Q: What surface does this nanobody cover on its target, a DUF7674 domain-containing protein from Chitinophaga?

Target: MINQYEVPALIEDTVPVLRKALHQFPAVFHIYETVTCLSNYTLQQLRERHYSRAMPCLQLAGRLYERGNAVVKSAIEAHFLPALSAIPVADAVNRIKLYSLIPASLYNQFIQQQLSGHTQINPQ

Starting nanobody: QLQLVESGGGLVQAGGSMRLSCAASRNISNDIVGWHRQAPGKQRELVAKIGGGSTDYADSVKGRFTISRDNTKNTVYLQMNSLKVEDTAVYYCAAFDSDDDAEYWGQGTQVTVSS

Here is the predicted structure of the unmutated complex.
């Protein structure tokens, strides 16, 4: 199980470009700000359609959600997933591409956040 | 509008194999389709998904389950190998329709793995 104190190092190992940003504050004590750094970078890469750069970030968030303790899971739900919902995807092809990159561990929560305010149709 | 119908569930001995089918009422090649399961007393979980040229799996089923699609039959499959008693659940097919921003669910099929 991953605890919140391990998260900054995991982000730096996966996304070295964020090392400078994470060293601007005591990241090991600030899980929400730490996750926000990851989410902002991921959102930027997805908006610019840099999928090869975004995919490791998404996979890390998926691993943090699947293997994290309650604090880490909460941080992903509150500070990572909502940033993905903010991506303006105008056409179905790009939307399907984005959704295909979401790890299985996050997919249900992501879809629930996307469908907020939309009607779901269940044939039963 | 999309209807999904699961089939292929039943009773199987541990170590065995089973294939589930999810038949769709329309072409689903542009949808993200997932297999979910809900065991007694547990929350529903996504075990596999397919779409956008990729697949992904929950850690608990990696290496044992394979999701696939046959677009000529509008059908998505879940091949389940090396089944364990803990795989016992109702399995649901769900599809995300990116044109409607809506999610559609089948009625579920029971899979029971006996020791």
């Amino acid at each position: 199980m991953i605890n919140q104190y391990e998260v900054p190092a995991l982000i730096e190992d996966t996304v070295p470009v964020l090392r400078k940003a994470l060293h601007q504050f005591p990241a090991v004590f600030h899980i929400y700000e730490t996750v926000t750094c990851l989410s902002n970078y991921t959102l930027q890469q997805l908006r610019e359609r840099h999928y090869s750069r975004a995919m490791p970030c998404l996979q890390l968030a998926g691993r943090l959600y699947e293997r994290g303790n309650a604090v880490v899971k909460s941080a992903i739900e509150a500070h990572f997933l909502p940033a993905l919902s903010a991506i303006p995807v105008a056409d179905a092809v790009n939307r399907i591409k984005l959704y295909s990159l979401i790890p299985a561990s996050l997919y249900n929560q992501f879809i629930q956040q996307q469908l907020s305010g939309h009607t779901q149709i269940n044939p039963q | 509008q999309l209807q999904l119908v699961e089939s292929g569930g039943g009773l199987v001995q541990a170590g065995g194999s089973m294939r589930l089918s999810c038949a769709a009422s329309r072409n689903i090649s542009n949808d993200i389709v997932g297999w979910h399961r809900q065991a007694p007393g547990k929350q529903r979980e996504l075990v596999a998904k397919i779409g956008g040229g990729s697949t992904d799996y929950a850690d608990s089923v990696k290496g044992r389950f394979t999701i696939s699609r046959d677009n000529t039959k509008n059908t998505v499959y879940l091949q389940m190998n090396s089944l364990k008693v803990e795989d016992t659940a109702v399995y649901y097919c769900a599809a995300f329709d990116s044109d409607d921003d809506a999610e559609y669910w089948g009625q579920g099929t029971q899979v029971t793995v006996s020791s």

A: A mostly helical patch, centered on target residues Arg95 to Ile111, with a short loop at Ile102 and Pro103. All three CDRs and some framework residues meet the target. Numbering runs sequentially along each chain, without an antibody scheme. The structures and outcomes are all computed, with each verdict resting on a predicted interface's score rather than an experiment.

Q: Taking the best design so far as the parent sequence each time, what does G52D do?

A: It is predicted to strengthen binding. Gly52 in CDR2 only grazes the target, whereas Asp52 hydrogen bonds through its backbone to target Ser100, and binder Lys49 gains packing on target Ala104. A residue less flexible than glycine may steady the loop. Asp52 is carried forward.

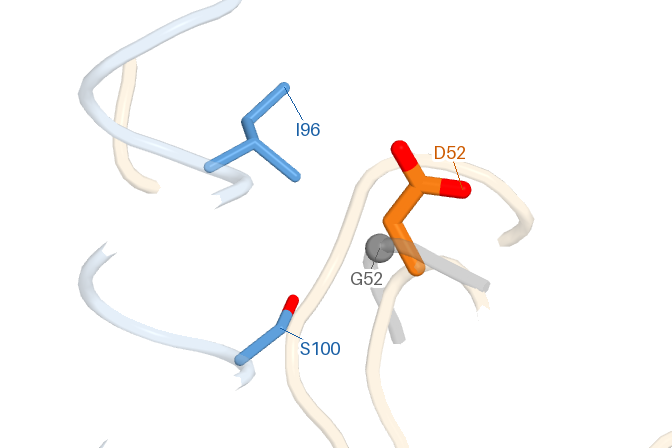
G52D beside target Ile96 and Ser100, with the old side chain gray, the new one orange and target residues blue. Only one of the repeated predictions is pictured each time, with dashes for its possible hydrogen bonds; the text counts only contacts that most of the models share.

Q: What about F96E with D100N, in CDR3?

A: The calculation strongly disfavors this variant and cannot place it reliably. Binder Phe96 rests on target Tyr99 and Ile111, while binder Asp100 hardly reaches target His118. Putting a charge on that hydrophobic patch is the likelier problem, though neither replacement is isolated.

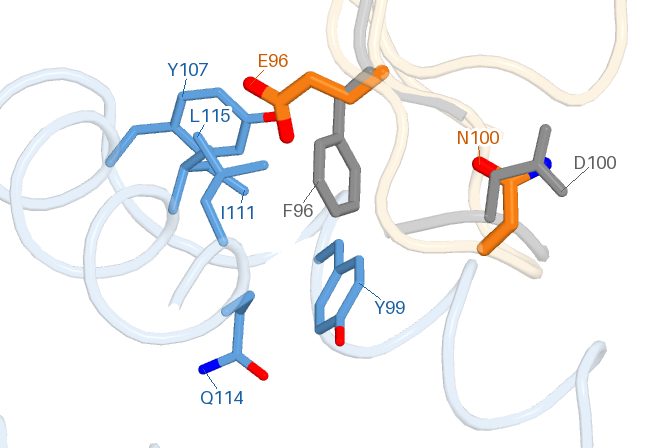
F96E and D100N overlaid on the parent pose, with target Tyr99, Tyr107, Ile111, Gln114 and Leu115.

Q: How does I32W with D101L fare?

A: It is predicted to bind far more weakly, and no dependable structure emerges. In the parent sequence, Ile32 of CDR1 nestles against target Tyr99, Ser100 and Tyr107, and Asp101 of CDR3 lies against target His118. Tryptophan may be too large for the isoleucine's space, but either replacement could contribute.

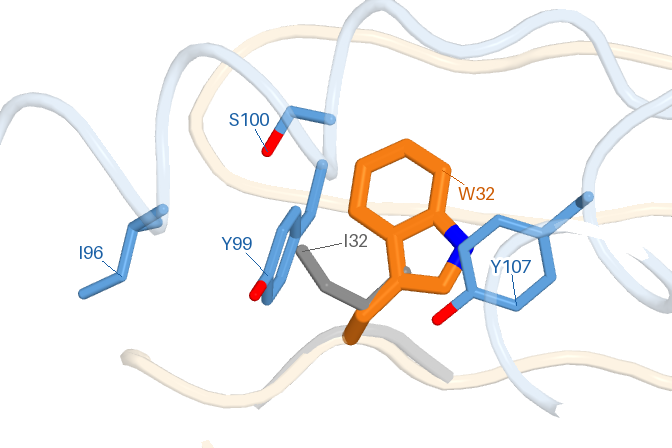
I32W overlaid on the parent pose, with target Ile96, Tyr99, Ser100 and Tyr107.

Q: And I32L with S54F?

A: This variant is far inferior by the score, with an uncertain binding position. Leucine reshapes the side chain facing the two target tyrosines, while phenylalanine removes the hydroxyl that lets CDR2 Ser54 bond to the backbone of target Ser100. The two effects cannot be separated.

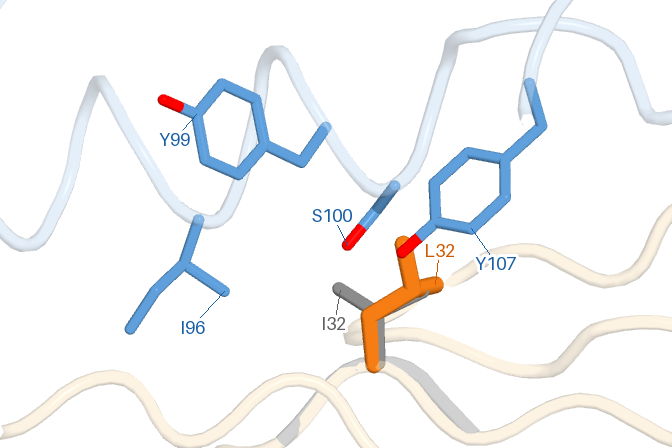
I32L superimposed on the parent pose, near target Ile96, Tyr99, Ser100 and Tyr107.

Q: What happens with S98V and D101V?

A: The variant is predicted to bind more tightly and becomes the parent sequence. Binder Val98 keeps serine's packing on target Arg95 and Tyr99 and adds Ile96, although a backbone hydrogen bond to Arg95 drops out. Binder Val101 retains target His118 and adds Gln114. Broader nonpolar contact from CDR3 plausibly explains the pair's gain.

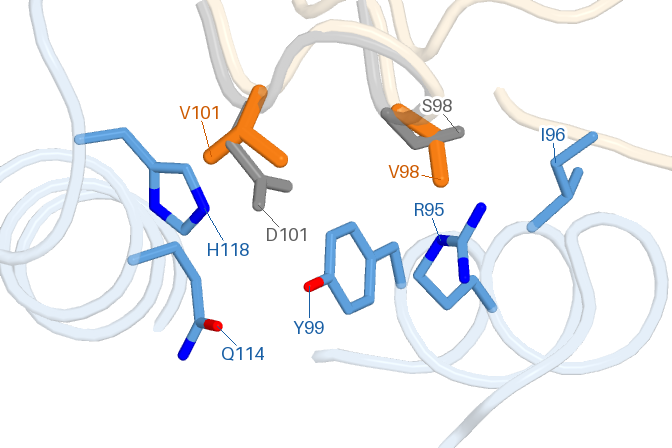
S98V and D101V with target Arg95, Ile96, Tyr99, Gln114 and His118.

Q: What does K49R do?

A: It is predicted to weaken binding greatly. Lys49 in CDR2 hydrogen bonds to the backbone of target Tyr99, Ser100 and Ile102 and leans on Tyr107. Arginine keeps most of this but loses the Tyr99 bond, and binder Asn30 and Ile32 lose packing on target Ile96 and Ser100, respectively. Lysine's compact amino group probably fits the carbonyls at this helix end better than a broad guanidinium of the same charge.

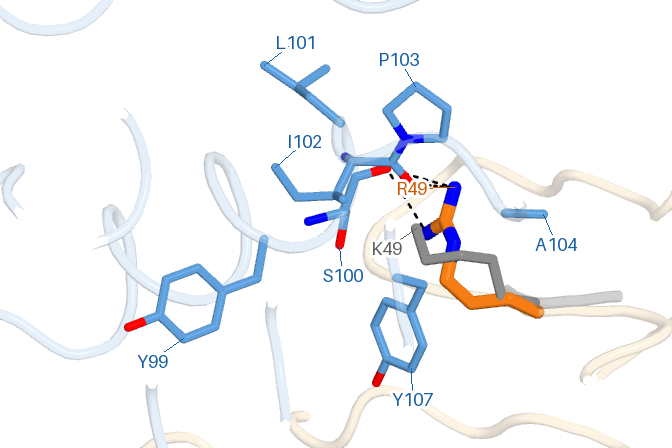
K49R beside target Tyr99 through Ala104 and Tyr107.

Q: And G51K, nearby in CDR2?

A: The calculation heavily disfavors it. Lysine packs against target Ser100, which glycine only skims, but the same CDR1 contacts disappear, along with the bond from binder Lys49 to target Tyr99. A long side chain here seems to push its neighbors out of place.

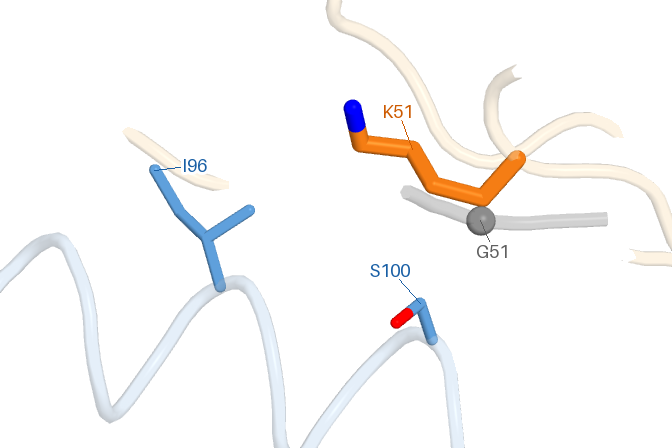
G51K near target Ile96 and Ser100.

Q: How does V98G compare?

A: It is predicted to bind more weakly. Glycine makes a backbone hydrogen bond to target Arg95 but surrenders valine's packing on Arg95, Ile96 and Tyr99. Binder Asp52 also loses touch with target Ile96. The bond apparently cannot make up for the uncovered surface.

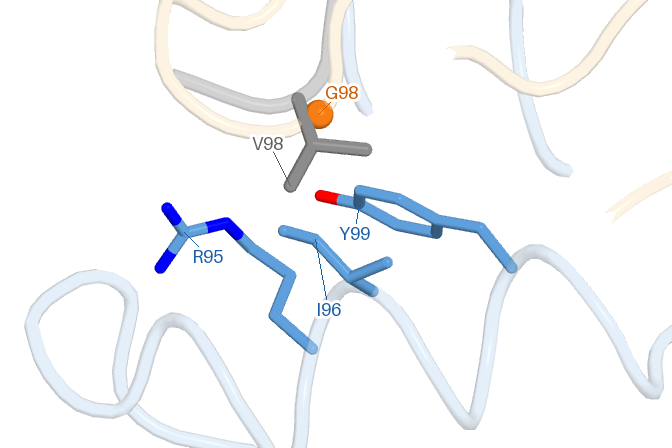
V98G with target Arg95, Ile96 and Tyr99.

Q: What about K49T with V101T?

A: By the score it is far inferior, and its placement is unreliable. Threonine is probably too short to reach the target backbone that binder Lys49 holds. The other replacement adds polarity beside target Gln114 and His118, and may share the cost.

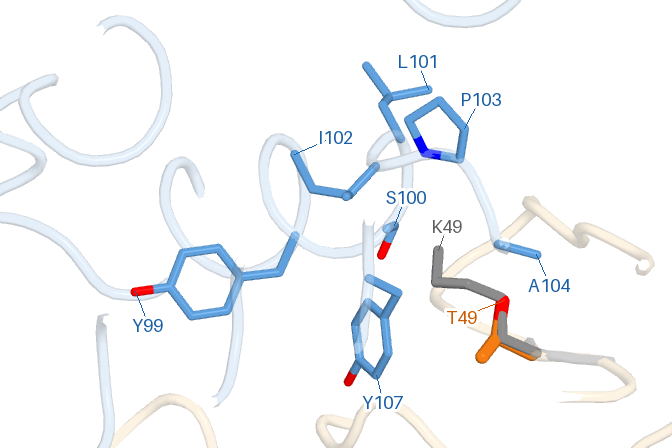
K49T overlaid on the parent pose, with target Tyr99 through Ala104 and Tyr107.

Q: What comes of D56N with A102R?

A: The pair is predicted to weaken binding. Asp56 in CDR2 packs on target Ala104 and bonds to its backbone, whereas asparagine only brushes that region. Binder Asp52 and Ser54 lose their bonds to target Ser100, though binder Gly51 gains one. CDR3 position 102 scarcely meets target Leu115 either way. A carboxylate may better suit the exposed backbone amide at the start of a target helix.

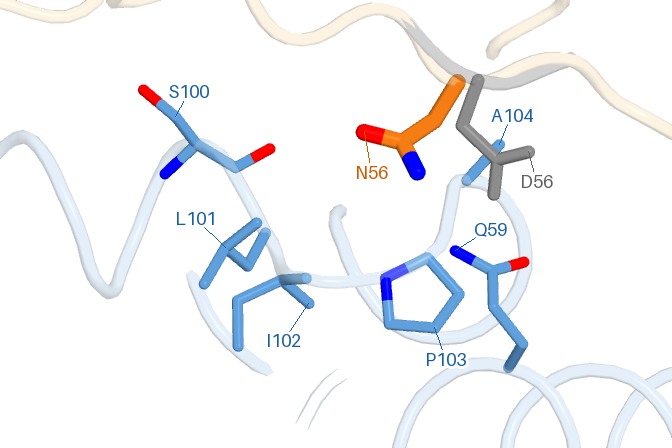
D56N near target Gln59 and Ser100 through Ala104.

Q: And S54D with F96R?

A: This variant is disfavored by the calculation. Binder Asp54 trades serine's bond to target Ser100 for a salt bridge with Lys97 and packing on Ser100 and Leu101. Binder Arg96 keeps target Ile111 but loses the phenyl ring's contacts with Tyr99 and Leu115, and binder Val101 loses target Gln114. Those losses may outweigh the new charge pair.

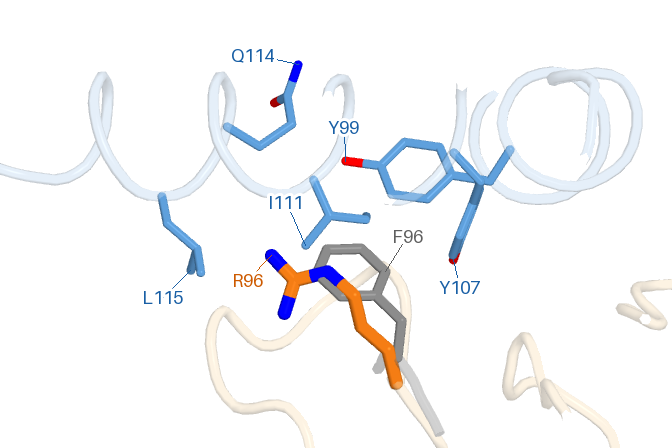
F96R among target Tyr99, Tyr107, Ile111, Gln114 and Leu115.

Q: How about K49W with A102M?

A: It is predicted to bind much more weakly, with no trustworthy arrangement of the complex. Binder Ala102 lies at the fringe, near target Leu115, so suspicion falls on the tryptophan, whose bulky ring is unlikely to reproduce lysine's hydrogen bonds.

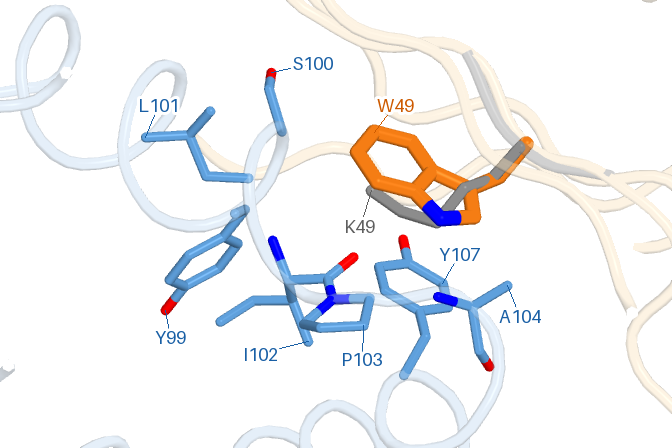
K49W superimposed on the parent pose, with target Tyr99 through Ala104 and Tyr107.

Q: What do D31A and V101I do?

A: Together they are favored by the calculation, and both join the parent sequence. Binder Ile101 packs on target Arg95 and His118, where valine meets Gln114 and His118. In CDR1, Asp31 has no steady contact and Ala31 just reaches target Ile96, while packing on that residue passes from binder Asn30 to Ile32. Better hydrophobic fit in either loop could be responsible.

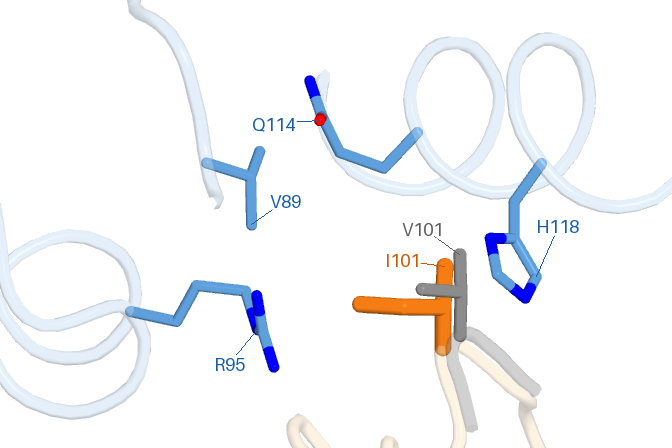
V101I with target Val89, Arg95, Gln114 and His118.

Q: And V98S with I101N?

A: This variant is inferior by the score. Binder Ser98 hydrogen bonds to target Arg95, binder Asn101 bonds to the backbone of target Gln114, and binder Asp99 gains a salt bridge with target Arg95. However, binder positions 98 and 32 both let go of target Ile96, and the packing from binder Ile101 is gone. Nonpolar coverage appears to matter more here than added polar bonds.

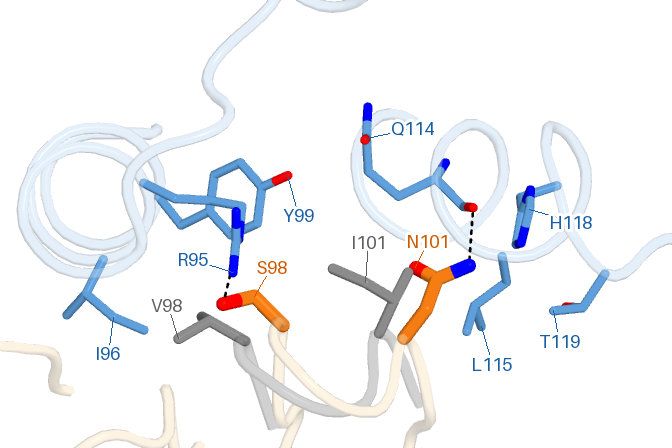
V98S and I101N near target Arg95, Ile96, Tyr99, Gln114 and His118.

Q: What about N30I with A102M?

A: Predicted binding is about the same, so the parent sequence stays. Before and after, binder position 30 only grazes target Ile96, as binder position 102 does target Leu115. Hydrophobic bulk presumably adds little without close contact. Binder Lys49 loses its bond to target Tyr99 here too, so that loss alone may not explain the K49R and G51K results.

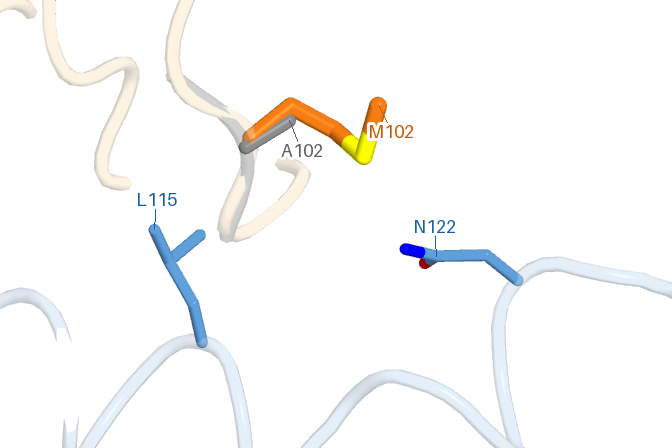
A102M near target Leu115 and Asn122.

Q: How does Y57T with D99E fare?

A: It is roughly level by the score and is not adopted. Position 57 in CDR2 remains marginal to target Ala104. In CDR3, Asp99 skims target Arg95, while the longer Glu99 rests on target Ala92. A close approach of like charges, binder Lys62 and target Arg67, also disappears without evident benefit.

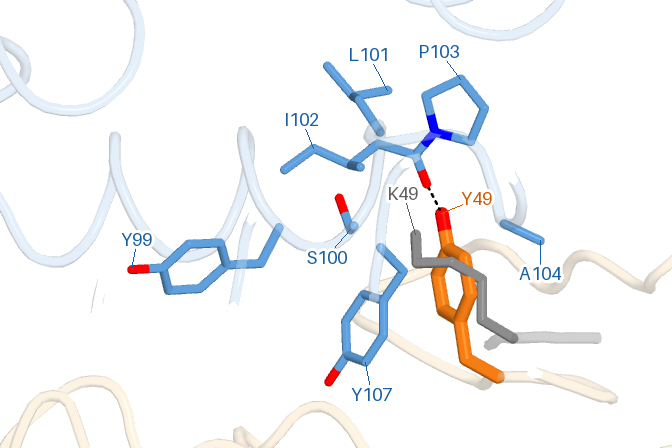
K49Y overlaid on the parent pose, with target Tyr99 through Ala104 and Tyr107.

Q: And A31I with K49Y, the variant that comes just before that one, from the same parent sequence?

A: It is predicted to weaken binding sharply, leaving no credible pose. Binder Ala31 hardly contacts target Ile96, whereas binder Lys49 bonds to the target backbone and packs on Ala104 and Tyr107. Losing lysine is the likelier cause, consistent with every other replacement there. Y57T and D99E, by contrast, alter only peripheral positions.

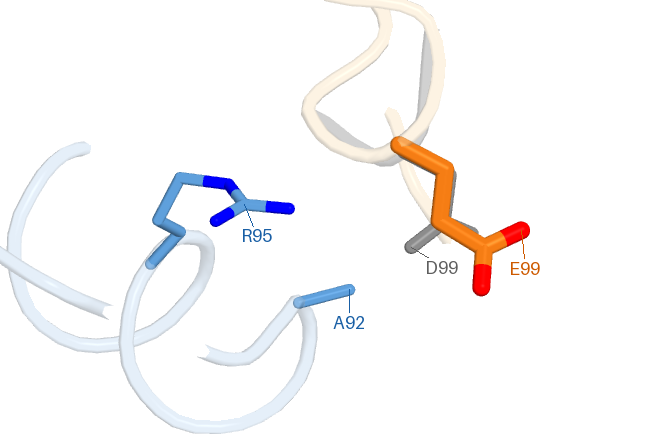
D99E beside target Ala92 and Arg95.

Q: What does I32W do alone?

A: The calculation strongly disfavors it and finds no reliable placement. Binder Ile32 fits among target Ile96, Tyr99, Ser100 and Tyr107, where an indole ring probably lacks room. This replacement is enough for a large loss without D101L.

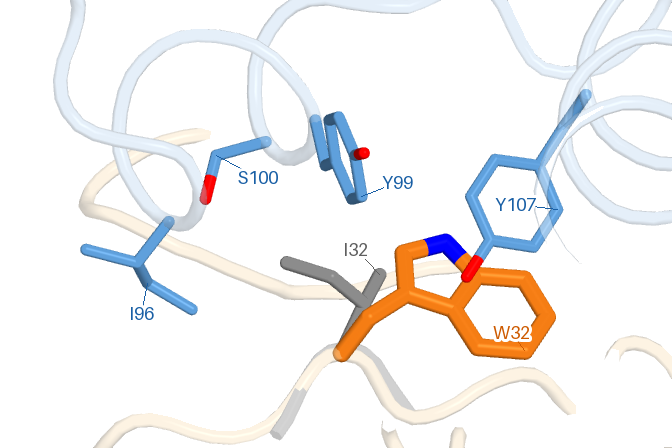
I32W laid over the parent pose, among target Ile96, Tyr99, Ser100 and Tyr107.

Q: Which design is best overall?

A: The one carrying D31A, G52D, S98V and D101I, which has a confidently modelled interface and is predicted to bind far more tightly than the start.

Its sequence: QLQLVESGGGLVQAGGSMRLSCAASRNISNAIVGWHRQAPGKQRELVAKIGDGSTDYADSVKGRFTISRDNTKNTVYLQMNSLKVEDTAVYYCAAFDVDDIAEYWGQGTQVTVSS

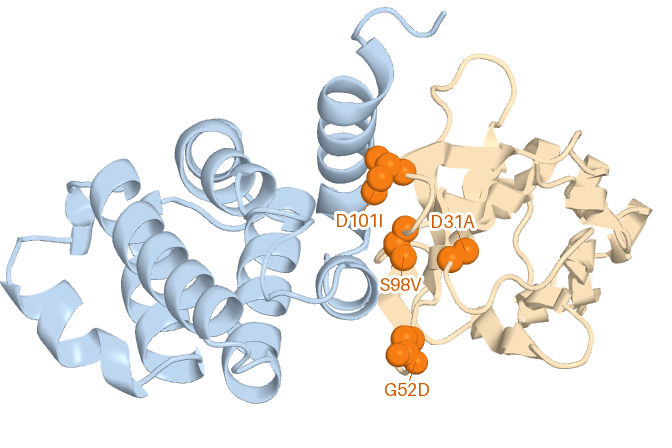
The final complex, with the target pale blue, the binder pale orange and side chains that differ from the start as orange spheres.

Q: What does this target want from a binder?

A: The predictions favor precise polar contacts to the target backbone from Tyr99 to Ala104, supplied by binder Lys49, Asp52, Ser54 and Asp56. Beside these they favor nonpolar packing: binder Ile32 and Val98 on target Ile96 and Tyr99, binder Phe96 on target Tyr99, Ile111 and Leu115, and binder Ile101 on target Arg95 and His118. Several of these preferences rest on paired replacements. The calculations argue against replacing binder Lys49, crowding binder positions 32 or 51, and trading CDR3's hydrophobic side chains for glycine or polar and charged ones.